# Changing a minibinder against a 4Fe-4S dicluster protein

The site on this 4Fe-4S dicluster domain-containing protein from Eubacteriales posed a problem of mixed chemistry. It consisted largely of loops, with prolines and a tyrosine lying among acidic and basic side chains, so a binder had to cover nonpolar surface while accommodating nearby charges. The structures and binding effects below are model predictions, and experiments might show something different.

Target sequence: MSANKTHPWTILLECRQQIPCDPCTTACKTGAITMEHLTDCPTFHPEKCVGCKLCVAACPGQAIFFQVPDAGDGQATVTFPYEYLPLPVVGQEVSAVDAFGQPVCAAVVDAVEQRPAFDRTALVTLRFPAEYREQVRFLKRLTREVG

Starting binder: GLFDEIRKKYHYARKFPKHLKKRPKDEAREIMLKIIEENLKWMAKNIDKLDEEDREEAREWYEEVKGNFEEVKNQ

Predicted starting complex, target first:
């Protein structure tokens, strides 16, 4: 029985670096992201998470994702930092890629968030078939298909 | 590709300066600064391999983060 704190999102912490690093724990205002040692992969405490996405924007390695694993109609969403120009627009169809840039599936841009708290980092949300939620992490960069 | 790898190192080096300014001068801070320095060296070696348009943009990224790094290192 989940407490009334069950929410539809989760935070994916996919940092695999073994270097001192802690911007995610500093950015998190609720203690939902902690680490015992600066070289550890951080631990996510979902009952403390309020969904602000500050950790997603703060991660220097772009290794933290906000995910809705079941967004209805057989779909999922993922939110990640996107620092290339031009930014995508809501409703745009894009090619979703995995953490290594390999193509996964077609996706639709569900949101583009720019807030002062994100320190010049735009956060992009993709909506895509839920069967790909273990793979989708970014979009293929939009620039430049020079005709 | 190479442009994307340079962008990732820029992104890494852009996120740290505020964080490191507030951090005590401890061993972890020095390790973080060393990593940023190595990223800057790597960027400097690889920017000239880019096409001209990408190269100009990458140089702007490099100069921004190099300046921020030197400011933090000299505290």
């Amino acid at each position: 029985m989940s407490a009334n704190k069950t929410h539809p999102w989760t935070i994916l912490l996919e940092c695999r670096q073994q270097i001192p690093c802690d911007p995610c724990t500093t950015a998190c205002k609720t203690g939902a992201i902690t680490m015992e040692h600066l070289t550890d992969c951080p631990t996510f405490h979902p009952e403390k998470c309020v969904g602000c996405k500050l950790c997603v924007a703060a991660c220097p390695g772009q290794a933290i994702f906000f995910q809705v694993p079941d967004a209805g109609d057989g779909q999922a969403t993922v939110t990640f930092p996107y620092e290339y120009l031009p930014l995508p627009v809501v409703g745009q169809e894009v090619s979703a890629v995995d953490a290594f840039g390999q193509p996964v599936c077609a996706a639709v841009v569900d949101a583009v968030e720019q807030r002062p708290a994100f320190d010049r980092t735009a956060l992009v949300t993709l909506r895509f078939p839920a069967e790909y939620r273990e793979q989708v992490r970014f979009l293929k960069r939009l620039t430049r298909e020079v005709g | 590709g190479l442009f994307d790898e340079i962008r990732k190192k820029y992104h890494y080096a852009r996120k740290f300066p505020k964080h490191l300014k507030k951090r005590p001068k401890d061993e972890a801070r020095e390790i973080m600064l060393k990593i940023i320095e190595e990223n800057l060296k790597w960027m400097a070696k690889n920017i000239d391999k880019l096409d001209e348009e990408d190269r100009e943009e990458a140089r702007e990224w490099y100069e921004e983060v190099k300046g921020n790094f030197e400011e933090v290192k000299n505290q």

The 75-residue binder had three helices and met the target mainly through the first. Each variant was made from, and compared with, the current lead, initially this starting design.

## Lys15Ala and Glu64Asp

Predicted affinity fell with Lys15Ala and Glu64Asp. In helix 1, Lys15 had lain against the target's Pro60, paired with Glu83 and hydrogen-bonded to Thr121 and the Ala57 backbone. In helix 3, Glu64 had paired with the target's Arg120. The variant could not be placed reliably, so its contacts were unknown.

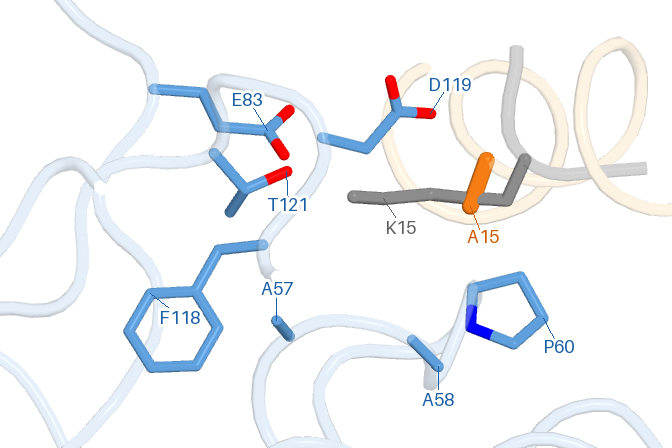
Lys15Ala near the target's Ala57, Pro60, Glu83 and Thr121, with the old side chain gray, the new one orange and target residues blue. Dashes in these pictures mark polar contacts in a single prediction; the text counts only contacts that most of the models share.

## Arg7Leu and Lys15Asn

Arg7Leu with Lys15Asn also ranked lower. Arg7, in helix 1, had formed a salt bridge with the target's Glu83 and rested against Tyr84. Again the binding geometry was uncertain. Both variants had shortened Lys15, suggesting that its reach or charge mattered, though neither isolated it.

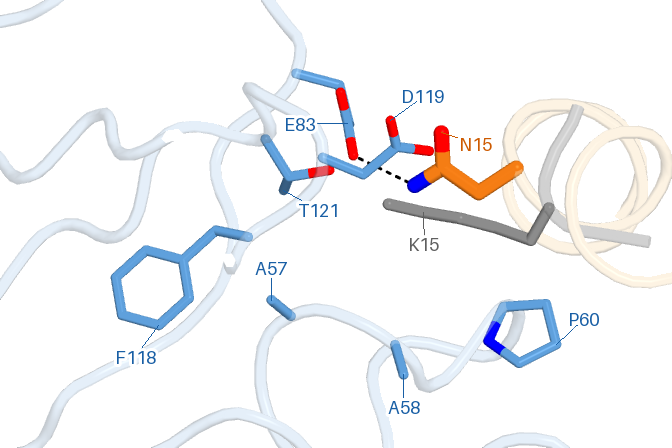
Lys15Asn beside the target's Ala57, Pro60, Glu83 and Thr121.

## Asp4Glu and Phe16Met

Asp4Glu and Phe16Met, both in helix 1, raised predicted affinity and were carried forward. Glu4 kept the salt bridge to the target's Arg141 but lost the hydrogen bond to Tyr84. Met16 covered the target's Pro23 and Pro60, giving up Cys21. The binder's Lys15 traded the target's Glu83 for the Phe118 backbone. Flexible methionine may have let the helix settle differently, but the changes were not separated.

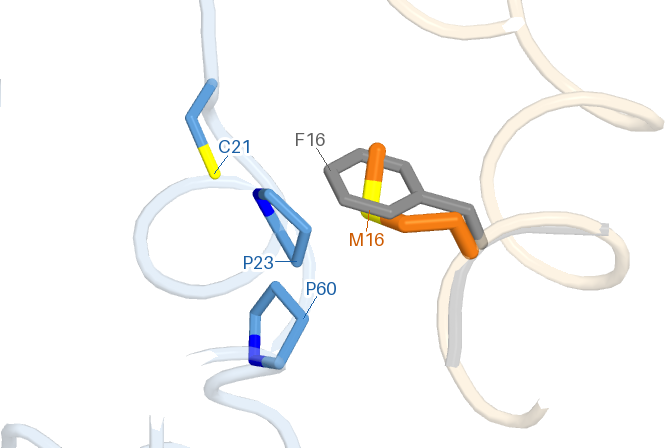
Phe16Met with the target's Cys21, Pro23 and Pro60.

## Arg7Phe

Arg7Phe was expected to help, and it joined the current lead. Phenylalanine gave up arginine's salt bridge and backbone hydrogen bond to the target's Glu83, yet stayed against Glu83 and Tyr84. Burying a ring there was probably worth more than the ion pair, which had to compete with water.

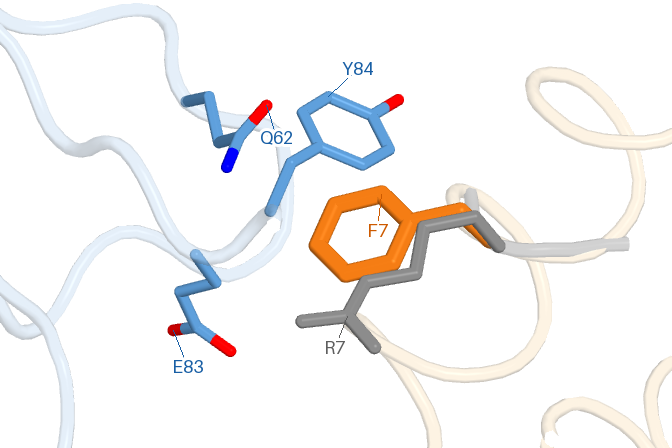
Arg7Phe beside the target's Gln62, Glu83 and Tyr84.

## His19Leu

With His19Leu, in helix 1, predicted affinity decreased. Histidine had touched the target's Asp22 and Pro23 and hydrogen-bonded to Asp22, whereas leucine retained only Pro23. The carboxylate likely favored a polar neighbor.

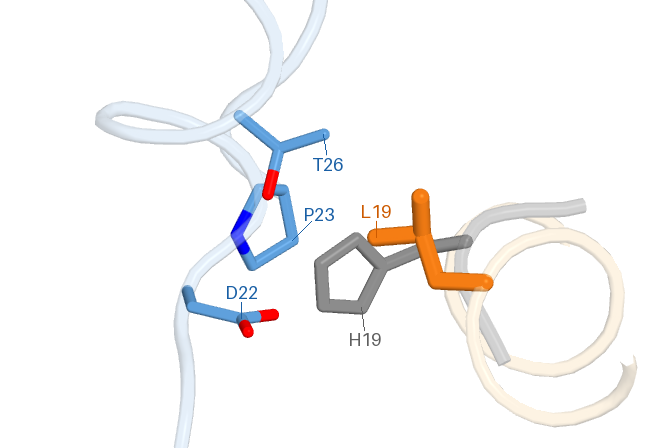
His19Leu with the target's Asp22, Pro23 and Thr26.

## Phe3Asp

Phe3Asp ranked far lower. Near the start of helix 1, the ring had rested on the target's Tyr84 and Arg141. Aspartate made no lasting contact, and the binder's Glu4 lost its bridge to Arg141. Despite the nearby positive charge, this position apparently needed a broad nonpolar face.

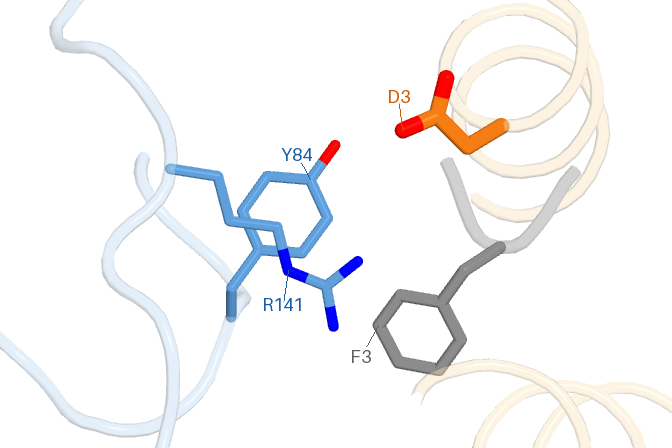
Phe3Asp next to the target's Tyr84 and Arg141.

## Glu4Leu and Ile31Gln

Predicted affinity fell sharply with Glu4Leu and Ile31Gln. Leu4 lost the bridge to the target's Arg141 and only grazed Tyr84. In helix 2, Gln31 still met the target's Pro20, but brought a polar amide to a nonpolar ring. Either could have been costly.

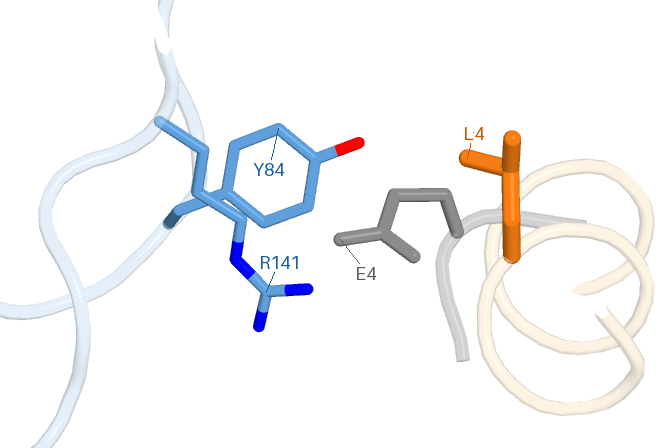
Glu4Leu near the target's Tyr84 and Arg141.

## Phe7Arg, Arg14His and His19Thr

Together, Phe7Arg, Arg14His and His19Thr were expected to hurt badly. Arg7 restored its old contacts, undoing a favorable change, while Thr19 preserved the hydrogen bond to the target's Asp22. In helix 1, Arg14 had bridged the target's Glu83 and Asp119 and hydrogen-bonded to Thr121 and the Asp119 backbone. The shorter histidine scarcely reached this loop, plausibly adding to the loss.

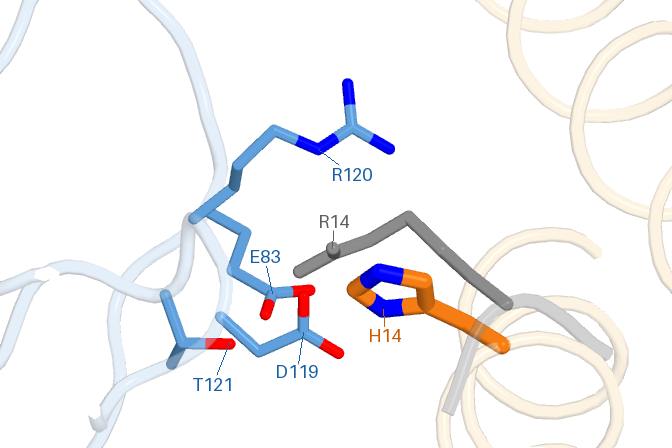
Arg14His among the target's Glu83, Asp119, Arg120 and Thr121.

## Arg23Tyr, Asp26Ser and Ile35Val

Arg23Tyr, Asp26Ser and Ile35Val increased predicted affinity, and all were kept. In the loop after helix 1, Tyr23 replaced a salt bridge to the target's Asp22 with a hydrogen bond and close packing. Ser26, like its predecessor, made no stable contact, and Val35 in helix 2 still met the target's Ile19. The binder's Tyr12 and Trp61 gained contact with the target's Ile19 and Tyr84, respectively. Closer packing may explain the gain, which belonged to the set.

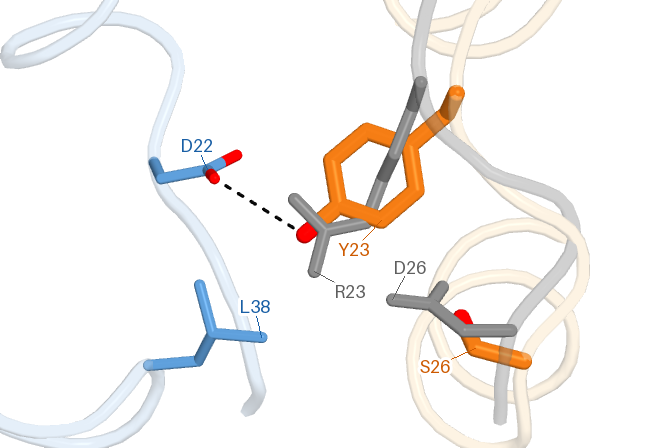
Arg23Tyr and Asp26Ser, shown with the target's Asp22 and Leu38.

## Glu53Tyr

Glu53Tyr left predicted affinity essentially unchanged and was not kept. Both side chains only brushed the target's Arg144 from helix 3, suggesting a peripheral position.

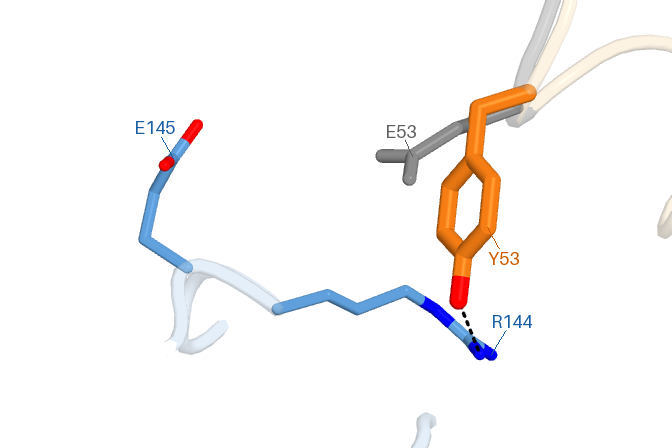
Glu53Tyr near the target's Arg144 and Glu145.

## Arg14Lys

Arg14Lys caused a large drop in predicted affinity. Lysine kept the bridge to the target's Glu83 but lost Asp119, Arg120 and Thr121, and the binder's Glu64 also parted from Arg120. Charge alone was evidently insufficient. Arginine's flat guanidinium can donate hydrogen bonds in several directions, which probably tied these target loops together.

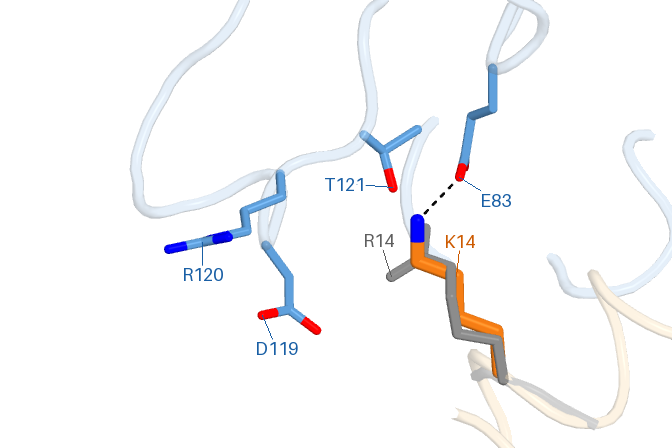
Arg14Lys with the target's Glu83, Asp119, Arg120 and Thr121.

## Phe3Ala, Phe7Met and Tyr23Lys

The variant with Phe3Ala, Phe7Met and Tyr23Lys ranked much lower. Ala3 hardly reached the target's Tyr84 and Arg141, Met7 kept Glu83 and Tyr84, and Lys23 formed a salt bridge with Asp22. Losing the Phe3 ring was a likely cause, consistent with Phe3Asp, although two other aromatics went with it.

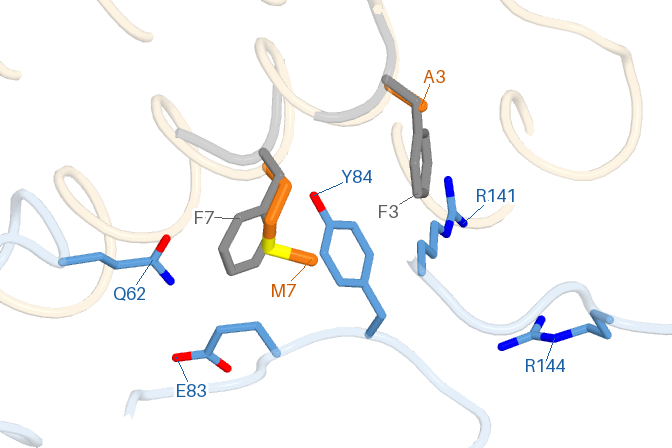
Phe7Met and Phe3Ala around the target's Glu83, Tyr84 and Arg141.

## Phe7Tyr, His19Leu and Glu53Ala

Predicted affinity decreased with Phe7Tyr, His19Leu and Glu53Ala. Tyr7 kept the ring's contacts and added a hydrogen bond to the target's Gln62, while Ala53 lost a marginal contact with Arg144. Leu19 again abandoned the target's Asp22. Since that change had been unfavorable alone, tyrosine itself could not be judged.

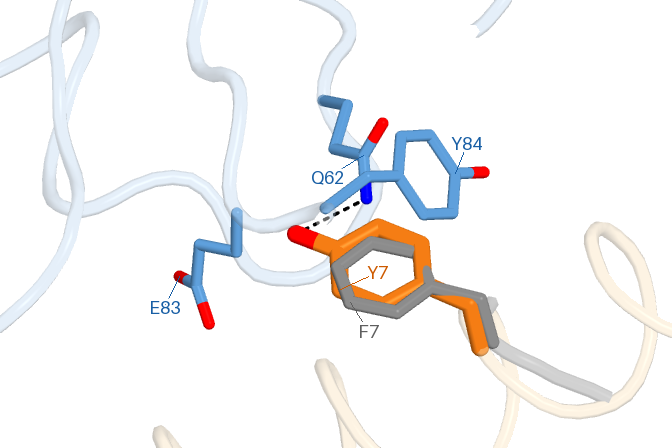
Phe7Tyr beside the target's Gln62, Glu83 and Tyr84.

## Phe7Ser, Arg14Gly and Glu53Arg

Phe7Ser, Arg14Gly and Glu53Arg lowered predicted affinity steeply. Ser7 hydrogen-bonded to the target's Tyr84 but left Glu83, and Arg53 remained at the fringe of Arg144. Gly14 lost arginine's whole network and may also have loosened the helix, making it the strongest suspect.

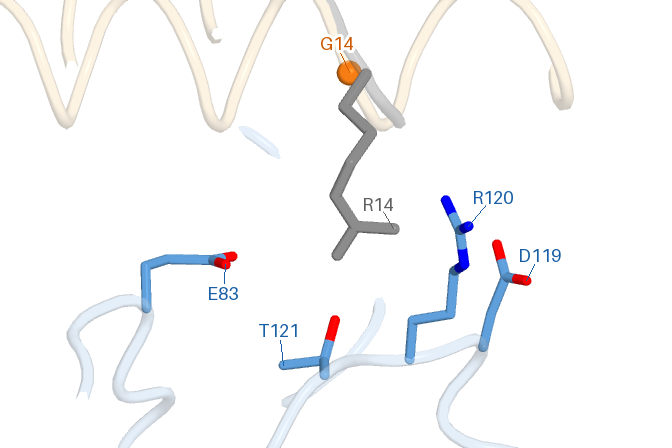
Arg14Gly with the target's Glu83, Asp119, Arg120 and Thr121.

## Phe7Gln, His11Ser and Ile31Leu

Combining Phe7Gln, His11Ser and Ile31Leu was expected to hurt. Gln7 hydrogen-bonded to the target's Gln62 and Glu83, and Leu31 stayed on Pro20. In helix 1, Ser11 kept histidine's contacts with the target's Pro60 but lost Gln62 and Glu83. The new hydrogen bonds perhaps could not repay the removal of two rings.

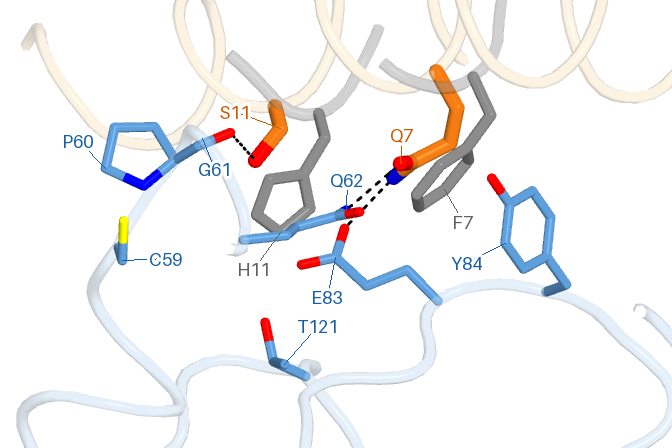
His11Ser and Phe7Gln near the target's Pro60, Gln62, Glu83 and Tyr84.

## Pro17Ala, Trp61Lys and Lys66Leu

Predicted affinity rose with Pro17Ala, Trp61Lys and Lys66Leu, and this variant became the current lead. Positions 17 and 66 had no persistent target contact before or after, and Lys61, in helix 3, gave up tryptophan's contact with the target's Tyr84, which the binder's Glu4 now touched. The contacts did not readily explain the gain. Replacing proline may have steadied helix 1, but that change was not isolated.

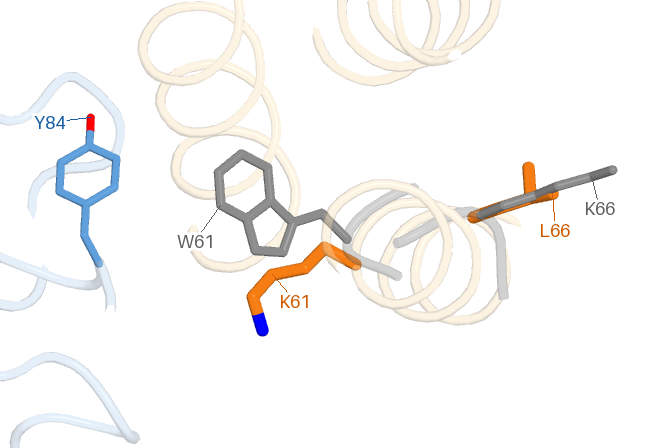
Trp61Lys and Lys66Leu, shown with the target's Tyr84.

## Glu4Gln, His11Lys and Tyr12Phe

Glu4Gln, His11Lys and Tyr12Phe ranked lower together. Neutral Gln4 lost the target's Arg141. Lys11 hydrogen-bonded to the target's Gln62 but left Pro60 and gave up hydrogen bonds to Glu83 and the Cys59 backbone. Neighboring Phe12 kept the target's Pro60 and added Ile19. The binder's Lys15 also let go of the target's Phe118 and Asp119, so the polar losses may have outweighed the added packing.

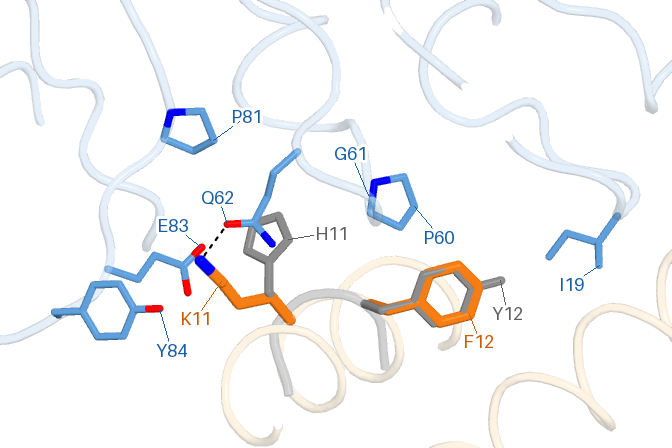
His11Lys and Tyr12Phe among the target's Ile19, Pro60, Gln62 and Glu83.

## Glu4Asp

Glu4Asp made little difference to predicted affinity and was not adopted. Aspartate kept the bridge to the target's Arg141 and exchanged packing against Tyr84 for a hydrogen bond. Either acid seemed adequate, hinting that Phe16Met had supplied the earlier joint gain.

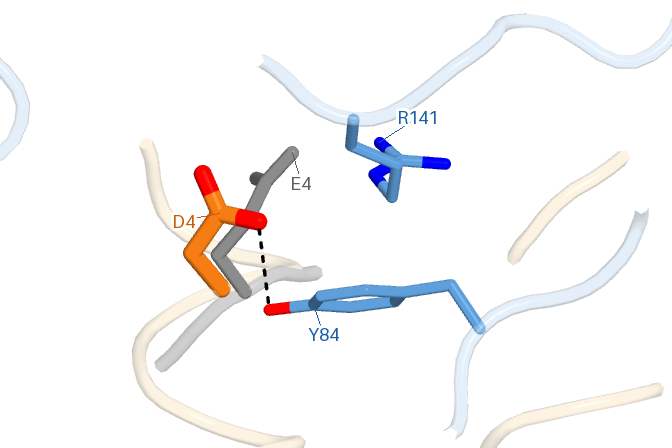
Glu4Asp beside the target's Tyr84 and Arg141.

## What this target wants

The best design carried Asp4Glu, Arg7Phe, Phe16Met, Pro17Ala, Arg23Tyr, Asp26Ser, Ile35Val, Trp61Lys and Lys66Leu. Its predicted affinity was far higher than at the start, and its interface was modelled with confidence.

Final binder: GLFEEIFKKYHYARKMAKHLKKYPKSEAREIMLKVIEENLKWMAKNIDKLDEEDREEAREKYEEVLGNFEEVKNQ

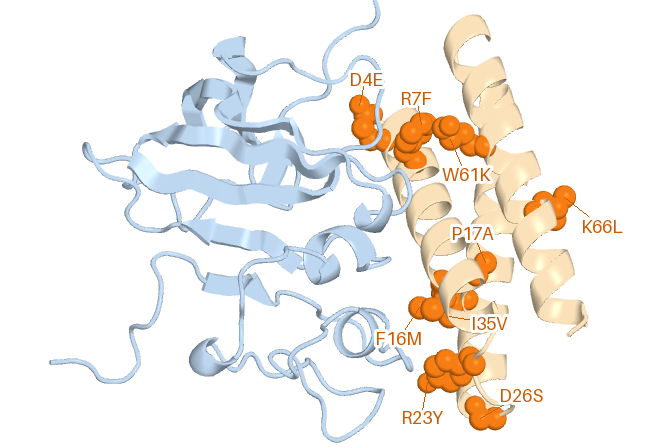
The final complex, with the target pale blue, the binder pale orange and side chains that differ from the start as orange spheres.

The predictions favored a binder anchored by helix 1. The clearest preferences, each supported by a single change, were Phe3 and Phe7 against the target's Tyr84, Arg14 spanning the target's Glu83 and Asp119, and His19 hydrogen-bonded to the target's Asp22.

Combined changes suggested, less firmly, an acid at binder position 4 for the target's Arg141, His11 and Lys15 for the polar groups around the target's Pro60, and Tyr23 for its Asp22. Nonpolar side chains at binder positions 16, 31 and 35 covered the target's stretch from Ile19 to Pro23, while position 53 appeared tolerant.

The predictions argued against shrinking Phe3, replacing Arg14 even with lysine, or putting leucine at position 19. Nor did they favor adding charge simply because an opposite charge lay nearby: at positions 3 and 7, an aromatic ring ranked higher.